Biochemist: An arginine near the C terminus of our target, UPF0250 protein SO_1163 from Gammaproteobacteria, meets several side chains of the starting nanobody.

Target: MLNTKFDELMEFPCAFPFKVVGDAHETLTDRVVAVVQKHAPGDYSPTVKASSKGSYYSVTIRVTVTSKDHIETLYTELANIEGVRRVL

Nanobody: QVQLQESGGGLVQAGGSLRLSCAASGTNFIILEMGWYRQAPGKERELVASINIIGLRFYADSVKGRFTISRDNAKNTVYLQMNSLKPEDTAVYYCAVYVLPPSRGGQPPYYWGQGTQVTVSS

The two are predicted to dock like this:
Amino acid sequence: MLNTKFDELMEFPCAFPFKVVGDAHETLTDRVVAVVQKHAPGDYSPTVKASSKGSYYSVTIRVTVTSKDHIETLYTELANIEGVRRVL
Amino acid sequence: QVQLQESGGGLVQAGGSLRLSCAASGTNFIILEMGWYRQAPGKERELVASINIIGLRFYADSVKGRFTISRDNAKNTVYLQMNSLKPEDTAVYYCAVYVLPPSRGGQPPYYWGQGTQVTVSS
């Protein structure tokens, strides 16, 4: 894991901008929202952008996070979604 | 802000190896992802390899099995070990970091290194 200073630089709760890049599939956004809802229930309006060749979707979702552990859980669970290649 | 110091490029014969390094320094930033992009003349800049905050690695198909990204957390440094180099790997290689800014709005910016030339001769 990269050396990060979440505890020193962030005041919780705060909005955190997750970006999920995965294989282009019509269900990707719903699967991302389902993971987020499990760990941070709320109303979400994710944005989706296709890659220039259409092979990948990029889903951006802003999530209110409450701790460093909450952020790390979301990164881990988003990365476990089938077809996800990168989580930023 | 974030400053990037790249090293390790150069001229190498096909089949050879190079190791690129990129050290990130500065204050008041959180690195969400570090990685390497490359750009050959007349081509778009492409992502080669990256590693995110939880250690998830990505590789372009063209380099899988030949390149390895790694990091040194104590030094905020990322490395790209490039083995079995081919002439088509010739490009300027850029270190890039994806950074959570101190402000709560907007899209996180990328910071880019100056680039280091890698030339693979046959």
């Amino acid at each position: 894991m990269l050396n990060t200073k979440f505890d020193e630089l962030m005041e919780f709760p705060c909005a955190f901008p997750f970006k999920v890049v995965g294989d282009a599939h019509e269900t990707l956004t719903d699967r991302v929202v389902a993971v987020v809802q499990k760990h941070a229930p709320g109303d979400y309006s994710p944005t989706v952008k296709a890659s220039s060749k259409g092979s990948y979707y990029s889903v951006t979702i802003r999530v209110t996070v409450t701790s460093k552990d909450h952020i790390e859980t979301l990164y881990t669970e988003l990365a476990n979604i089938e077809g996800v290649r990168r989580v930023l | 802000q974030v400053q990037l110091q790249e090293s390790g490029g150069g001229l190498v014969q096909a089949g050879g190896s190079l190791r690129l390094s990129c050290a990130a320094s500065g204050t008041n930033f959180i690195i969400l992802e570090m990685g390497w992009y490359r750009q050959a003349p007349g081509k778009e800049r492409e992502l080669v390899a990256s590693i995110n905050i939880i250690g998830l690695r990505f590789y372009a198909d063209s380099v899988k099995g030949r390149f390895t990204i790694s990091r040194d957390n104590a030094k905020n440094t990322v490395y790209l070990q490039m083995n079995s180099l081919k002439p088509e790997d010739t490009a300027v290689y850029y270190c890039a970091v994806y950074v959570l800014p101190p402000s709560r709005g907007g899209q996180p910016p990328y910071y880019w290194g100056q680039g280091t030339q890698v030339t693979v001769s046959s």

Structural biologist: That is target R86, which forms a salt bridge with binder E33. All structures and binding outcomes here are computed, not measured. Numbering is sequential along each chain, rather than by an antibody scheme.

Biochemist: Round one changes the binder by L56->M/F58->Y/P108->E. In CDR2, L56 and F58 touch target R86, and F58 also R85; in CDR3, P108 touches target P17.

Structural biologist: Predicted affinity increases, making this the running best. M56 lies against target helix residues Y75, T76 and A79, Y58 stays on R86, and E108 pairs with target K19. Either the helix packing or the salt bridge could contribute.

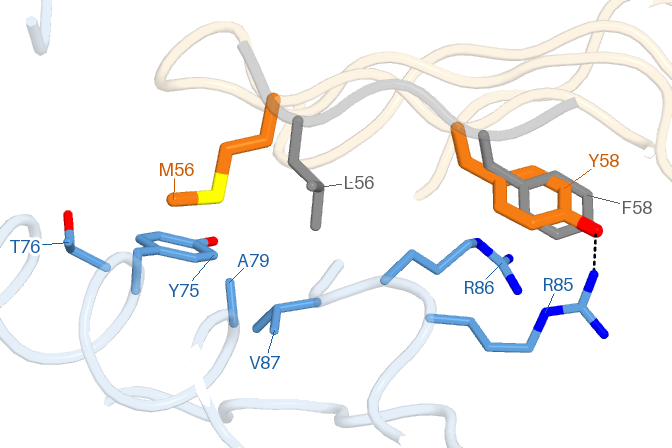
L56->M/F58->Y, with old side chains gray and new ones orange, beside target Y75, T76, A79 and R86 in blue. Each close-up shows one of several predicted models, with close polar atoms joined by dashes; the text follows the consensus of the predictions, so the two can differ.

Biochemist: Round two is L32->F/E33->G/S50->Q/Y110->W. In CDR1, L32 touches target F16 and E33 pairs with R86; S50 and Y110 only graze the target.

Structural biologist: It ranks far lower. F32 adds target P17 and Q50 hydrogen-bonds to R86, but glycine cannot make the salt bridge, plausibly a major cost.

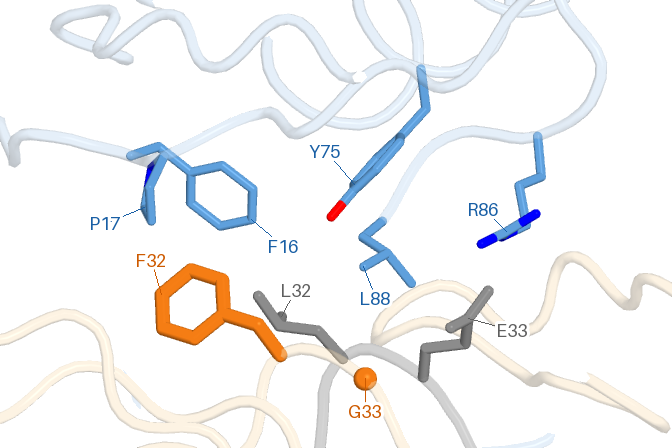
L32->F/E33->G near target F16, P17 and R86.

Biochemist: What about I30->V/I53->T/Y98->I? I30 contacts target F6, L9 and M10; I53, target L2, F6 and Y75; Y98, target K19 and L88.

Structural biologist: The calculation strongly disfavors it. V30 keeps only M10, T53 only Y75, and I98 just brushes L88. The smaller side chains probably bury too little nonpolar surface.

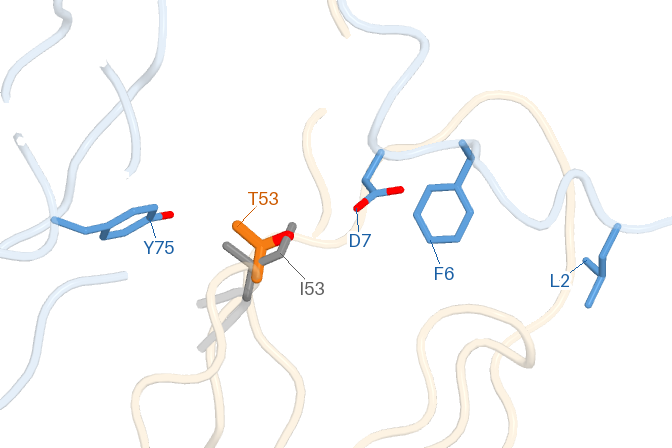
I53->T near target L2, F6 and Y75.

Biochemist: Round four is F29->I/M56->L/P101->D. F29 skims target K5 and L9, M56 rests on the helix, and P101 meets target P17.

Structural biologist: The ranking is about level, so the running best stays. L56 hardly reaches the helix, D101 has no steady partner, and binder E108 loses its salt bridge, while binder P102 gains target M10. The contacts don't explain the tie.

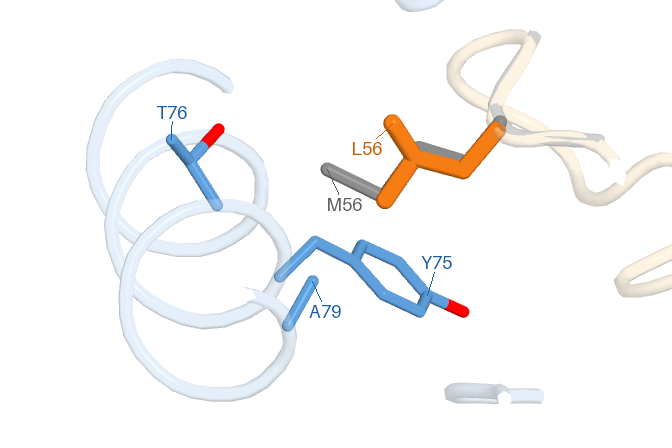
M56->L beside target Y75, T76 and A79.

Biochemist: And F29->V/E33->D/I54->L/V99->I? F29 and V99 make little or no contact, E33 pairs with target R86, and I54 touches target Y75.

Structural biologist: This is superior by the score and becomes the running best. D33 keeps the salt bridge, and binder S50 hydrogen-bonds to R86. L54 nestles among target M1, T4, E72 and Y75, with a backbone hydrogen bond to target L2. Engaging the N terminus and helix together may explain the gain, though no swap is isolated.

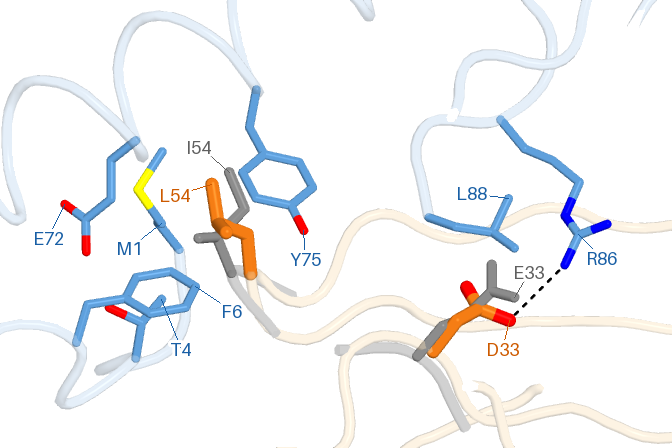
I54->L/E33->D with target M1, T4, E72, Y75 and R86.

Biochemist: Round six is L32->F/N52->L/E108->Y. L32 touches target F6 and F16, N52 hydrogen-bonds to the backbone of target V87, and E108 pairs with target K19.

Structural biologist: Predicted affinity decreases sharply, and no reliable pose emerges. Leucine's side chain cannot replace asparagine's hydrogen bond, but that explanation is tentative.

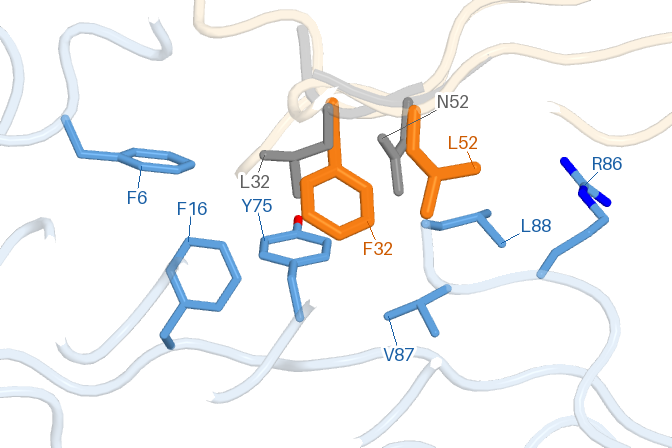
L32->F/N52->L laid onto the earlier pose, near target F6, F16 and V87.

Biochemist: How does L32->F/S50->R/P101->I fare? L32 meets those target phenylalanines, S50 bonds to target R86, and P101 touches target P17.

Structural biologist: It is far inferior by the score, again with uncertain placement. Arginine might repel R86, and F32 might crowd the target's aromatic rings.

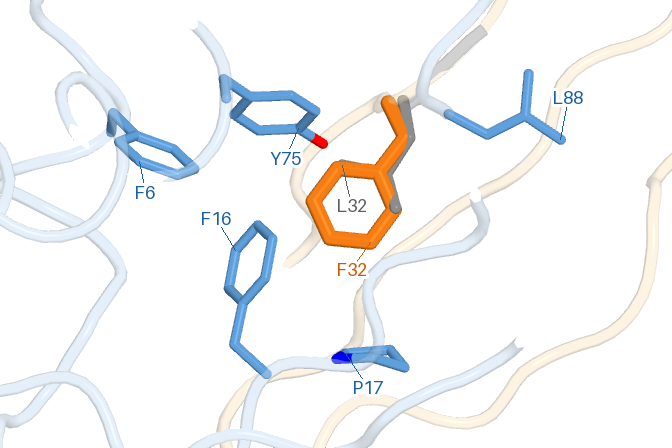
L32->F near target F6, F16 and P17.

Biochemist: Round eight is L54->H/Y58->R/L100->M. L54 spans the target's N terminus and helix, Y58 covers target R85 and R86, and L100 touches target F16 and P17.

Structural biologist: It is predicted to impair binding greatly, and the pose shifts. H54 loses the N terminus and M100 loses F16. R58 bonds to the R85 backbone but brings positive charge beside the target's arginines. Each could hurt.

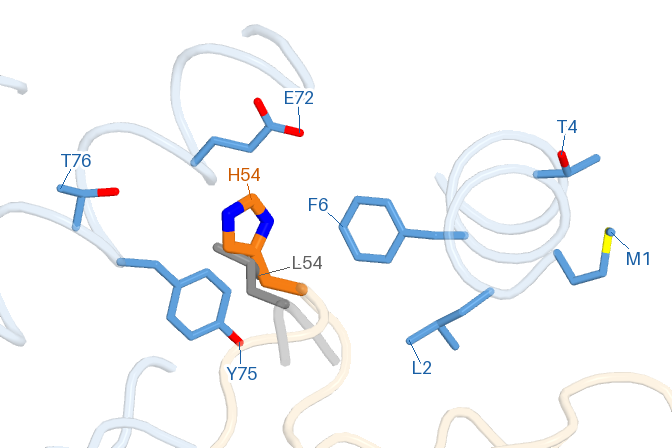
L54->H among target M1, T4, E72 and Y75.

Biochemist: Next is D33->E/I53->V/M56->L. D33 pairs with target R86, I53 touches target T4 and F6, and M56 lies along the helix.

Structural biologist: It ranks lower. The salt bridge survives and V53 even adds target N3 and Y75, but L56 makes only glancing contact. Since M56->L also appears in round four's tie, the cause is unclear.

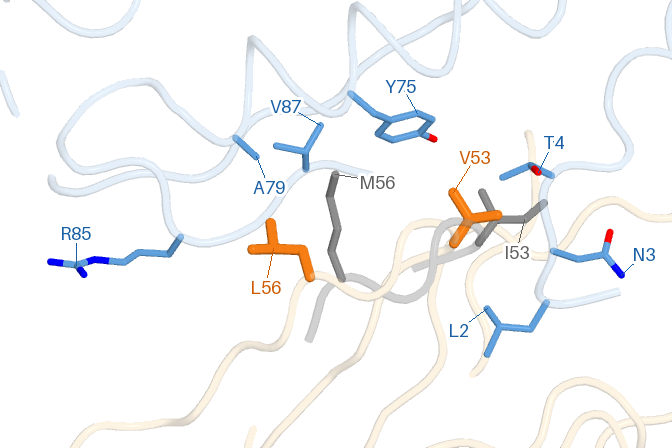
I53->V/M56->L near target N3, T4, Y75 and A79.

Biochemist: Round ten is L32->Y/D33->G/Y98->R. L32 contacts target F6 and F16; D33, target R86 and L88; Y98, target K19 and L88.

Structural biologist: This is heavily disfavored by the calculation. The binder repositions, Y32 trades F6 for target P17, R98 keeps only L88, and G33 has no steady contact. Losing the acid is again a likely cost, though confounded with a ring at binder position 32.

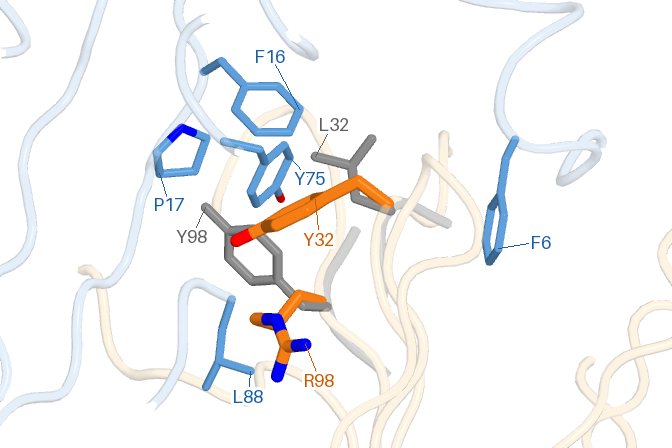
L32->Y/Y98->R near target F6, F16 and L88, with the old binder laid onto the new pose.

Biochemist: And L32->Y/Y98->R/S103->T/Y110->D? L32 and Y98 start as before, S103 grazes target R62, and Y110 bonds to target K19 and touches L88.

Structural biologist: Predicted affinity decreases steeply. In a shifted pose, R98 sits near the similarly charged K19, T103 and D110 lack steady partners, and binder D33 loses R86. Repulsion and extra bulk at position 32 may dislodge the binder.

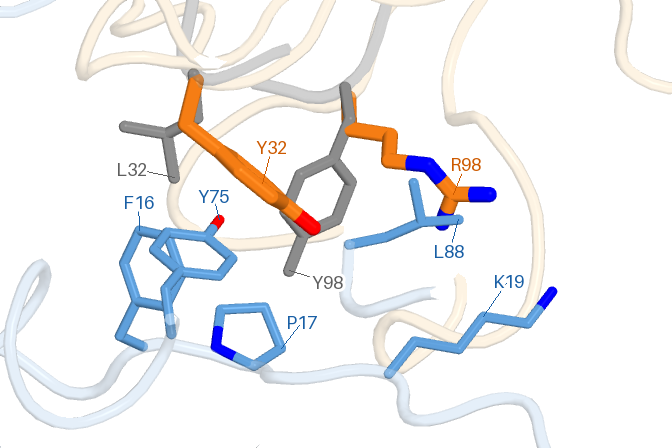
L32->Y/Y98->R near target F16, P17 and K19, with the old binder laid onto the new pose.

Biochemist: Round twelve is R57->P/P101->I/G106->N. Of these, only P101 has a steady contact, with target P17.

Structural biologist: It is predicted to improve binding and becomes the running best. None of the new residues steadily touches the target, and binder E108 and Y110 lose their bonds to target K19. The contacts offer no explanation; altered loop conformation is one guess.

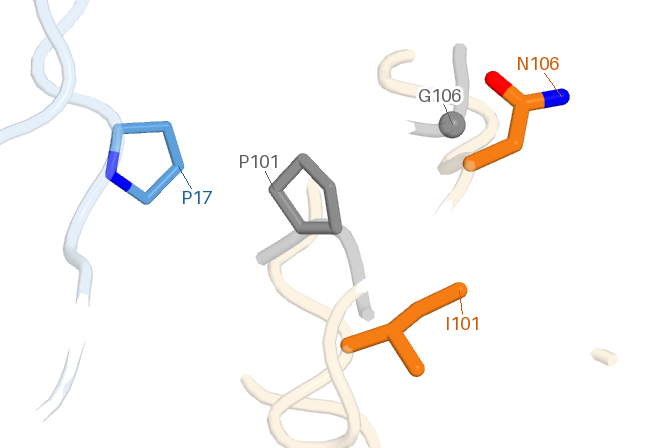
P101->I/G106->N with target P17.

Biochemist: What of S50->Y/N52->V/G55->Y? S50 and N52 hydrogen-bond to target R86 and V87 respectively, and G55 brushes target L2.

Structural biologist: It ranks much lower, without a trustworthy pose. Valine's side chain cannot hydrogen-bond, and the tyrosines may not fit where such small residues sit.

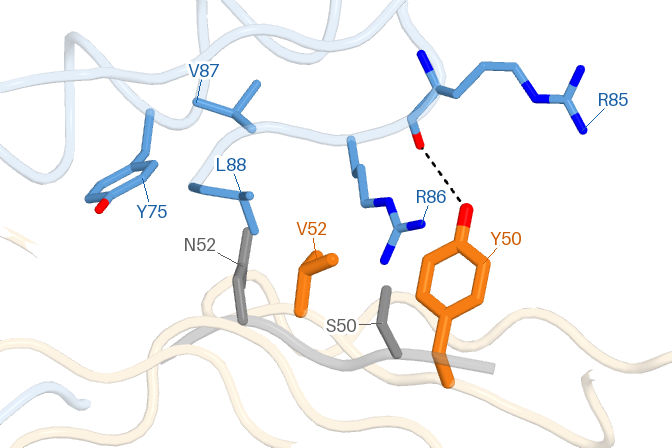
S50->Y/N52->V near target R86, V87 and L88.

Biochemist: Round fourteen is I53->T/M56->T/Y98->W. I53 touches target T4, F6 and Y75; M56, target T76 and A79; Y98, target K19 and L88.

Structural biologist: It is inferior by the score. W98 adds target P17, but T53 loses T4 and T56 leaves the helix. Threonine is probably too short or polar at one or both sites.

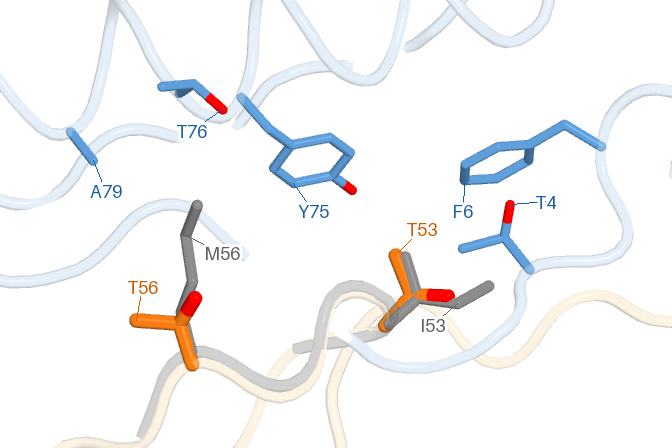
I53->T/M56->T beside target T4, F6, Y75 and A79.

Biochemist: Then L100->V/Q107->E/P109->A? L100 meets target F16 and P17, Q107 skims target R62, and P109 has no steady partner.

Structural biologist: Predicted affinity is essentially unchanged, and the running best stays. V100 keeps only P17, while E107 and A109 make no lasting contact. Binder P102 gains target L9 and M10, perhaps compensating.

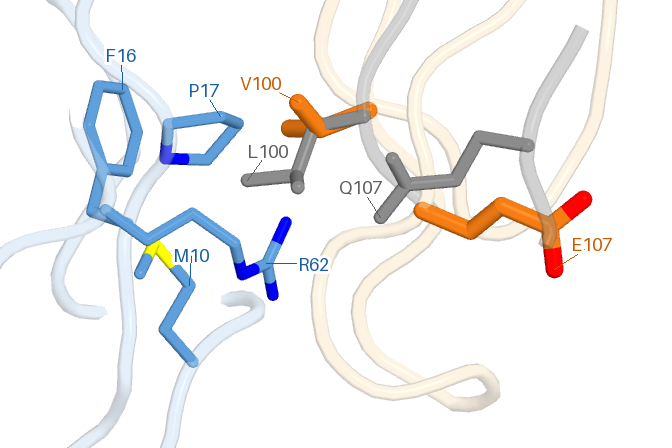
L100->V/Q107->E near target F16, P17 and R62.

Biochemist: Round sixteen is N52->S/L54->P/L100->Y. N52 bonds to target V87, L54 to target L2, and L100 touches target F16 and P17.

Structural biologist: The calculation disfavors it by a wide margin. Y100 adds target M10, but S52 scarcely reaches V87, and P54, which has no backbone NH, loses the bond to L2. Those missing hydrogen bonds probably matter.

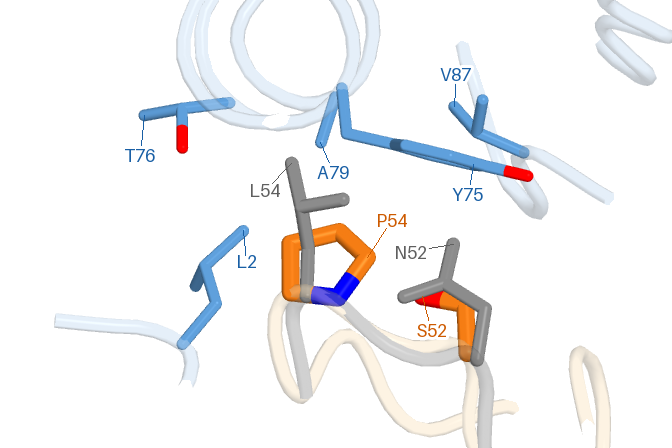
L54->P/N52->S near target L2, Y75 and V87, with the old binder laid onto the new pose.

Biochemist: Which design ranks highest overall?

Structural biologist: Round twelve's, which also carries the swaps of rounds one and five. It ranks far above the start, with a confidently predicted interface.

Its sequence: QVQLQESGGGLVQAGGSLRLSCAASGTNVIILDMGWYRQAPGKERELVASINILGMPYYADSVKGRFTISRDNAKNTVYLQMNSLKPEDTAVYYCAVYILIPSRGNQEPYYWGQGTQVTVSS

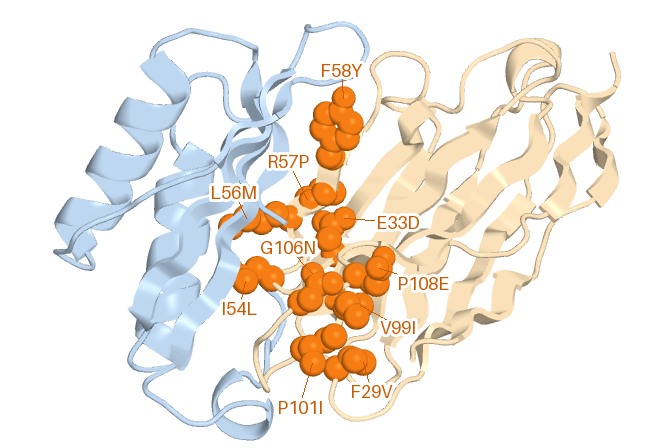
The final complex, with target pale blue, binder pale orange and side chains that differ from the start as orange spheres.

Biochemist: So what does this target want from a binder?

Structural biologist: The swaps come in groups, so individual preferences are inferred. Around target R86 and V87, the predictions favor an acid at binder position 33, a small hydrogen-bonding residue at 50, asparagine at 52 and an aromatic ring at 58. They also favor nonpolar binder side chains nearby: I30 and L32 on the patch formed by target F6, L9, M10 and F16, I53 and L54 between the target's N terminus and helix, and perhaps M56 along that helix. Binder Y98 covers target K19 and L88, while CDR3 positions 100 to 109 seem more tolerant, and the salt bridge to K19 looks dispensable.

The predictions disfavor designs with rings at binder position 32, glycine at 33, bulk at 50, a replacement for N52, threonine at 53, histidine or proline at 54, or arginine facing the target's positive side chains.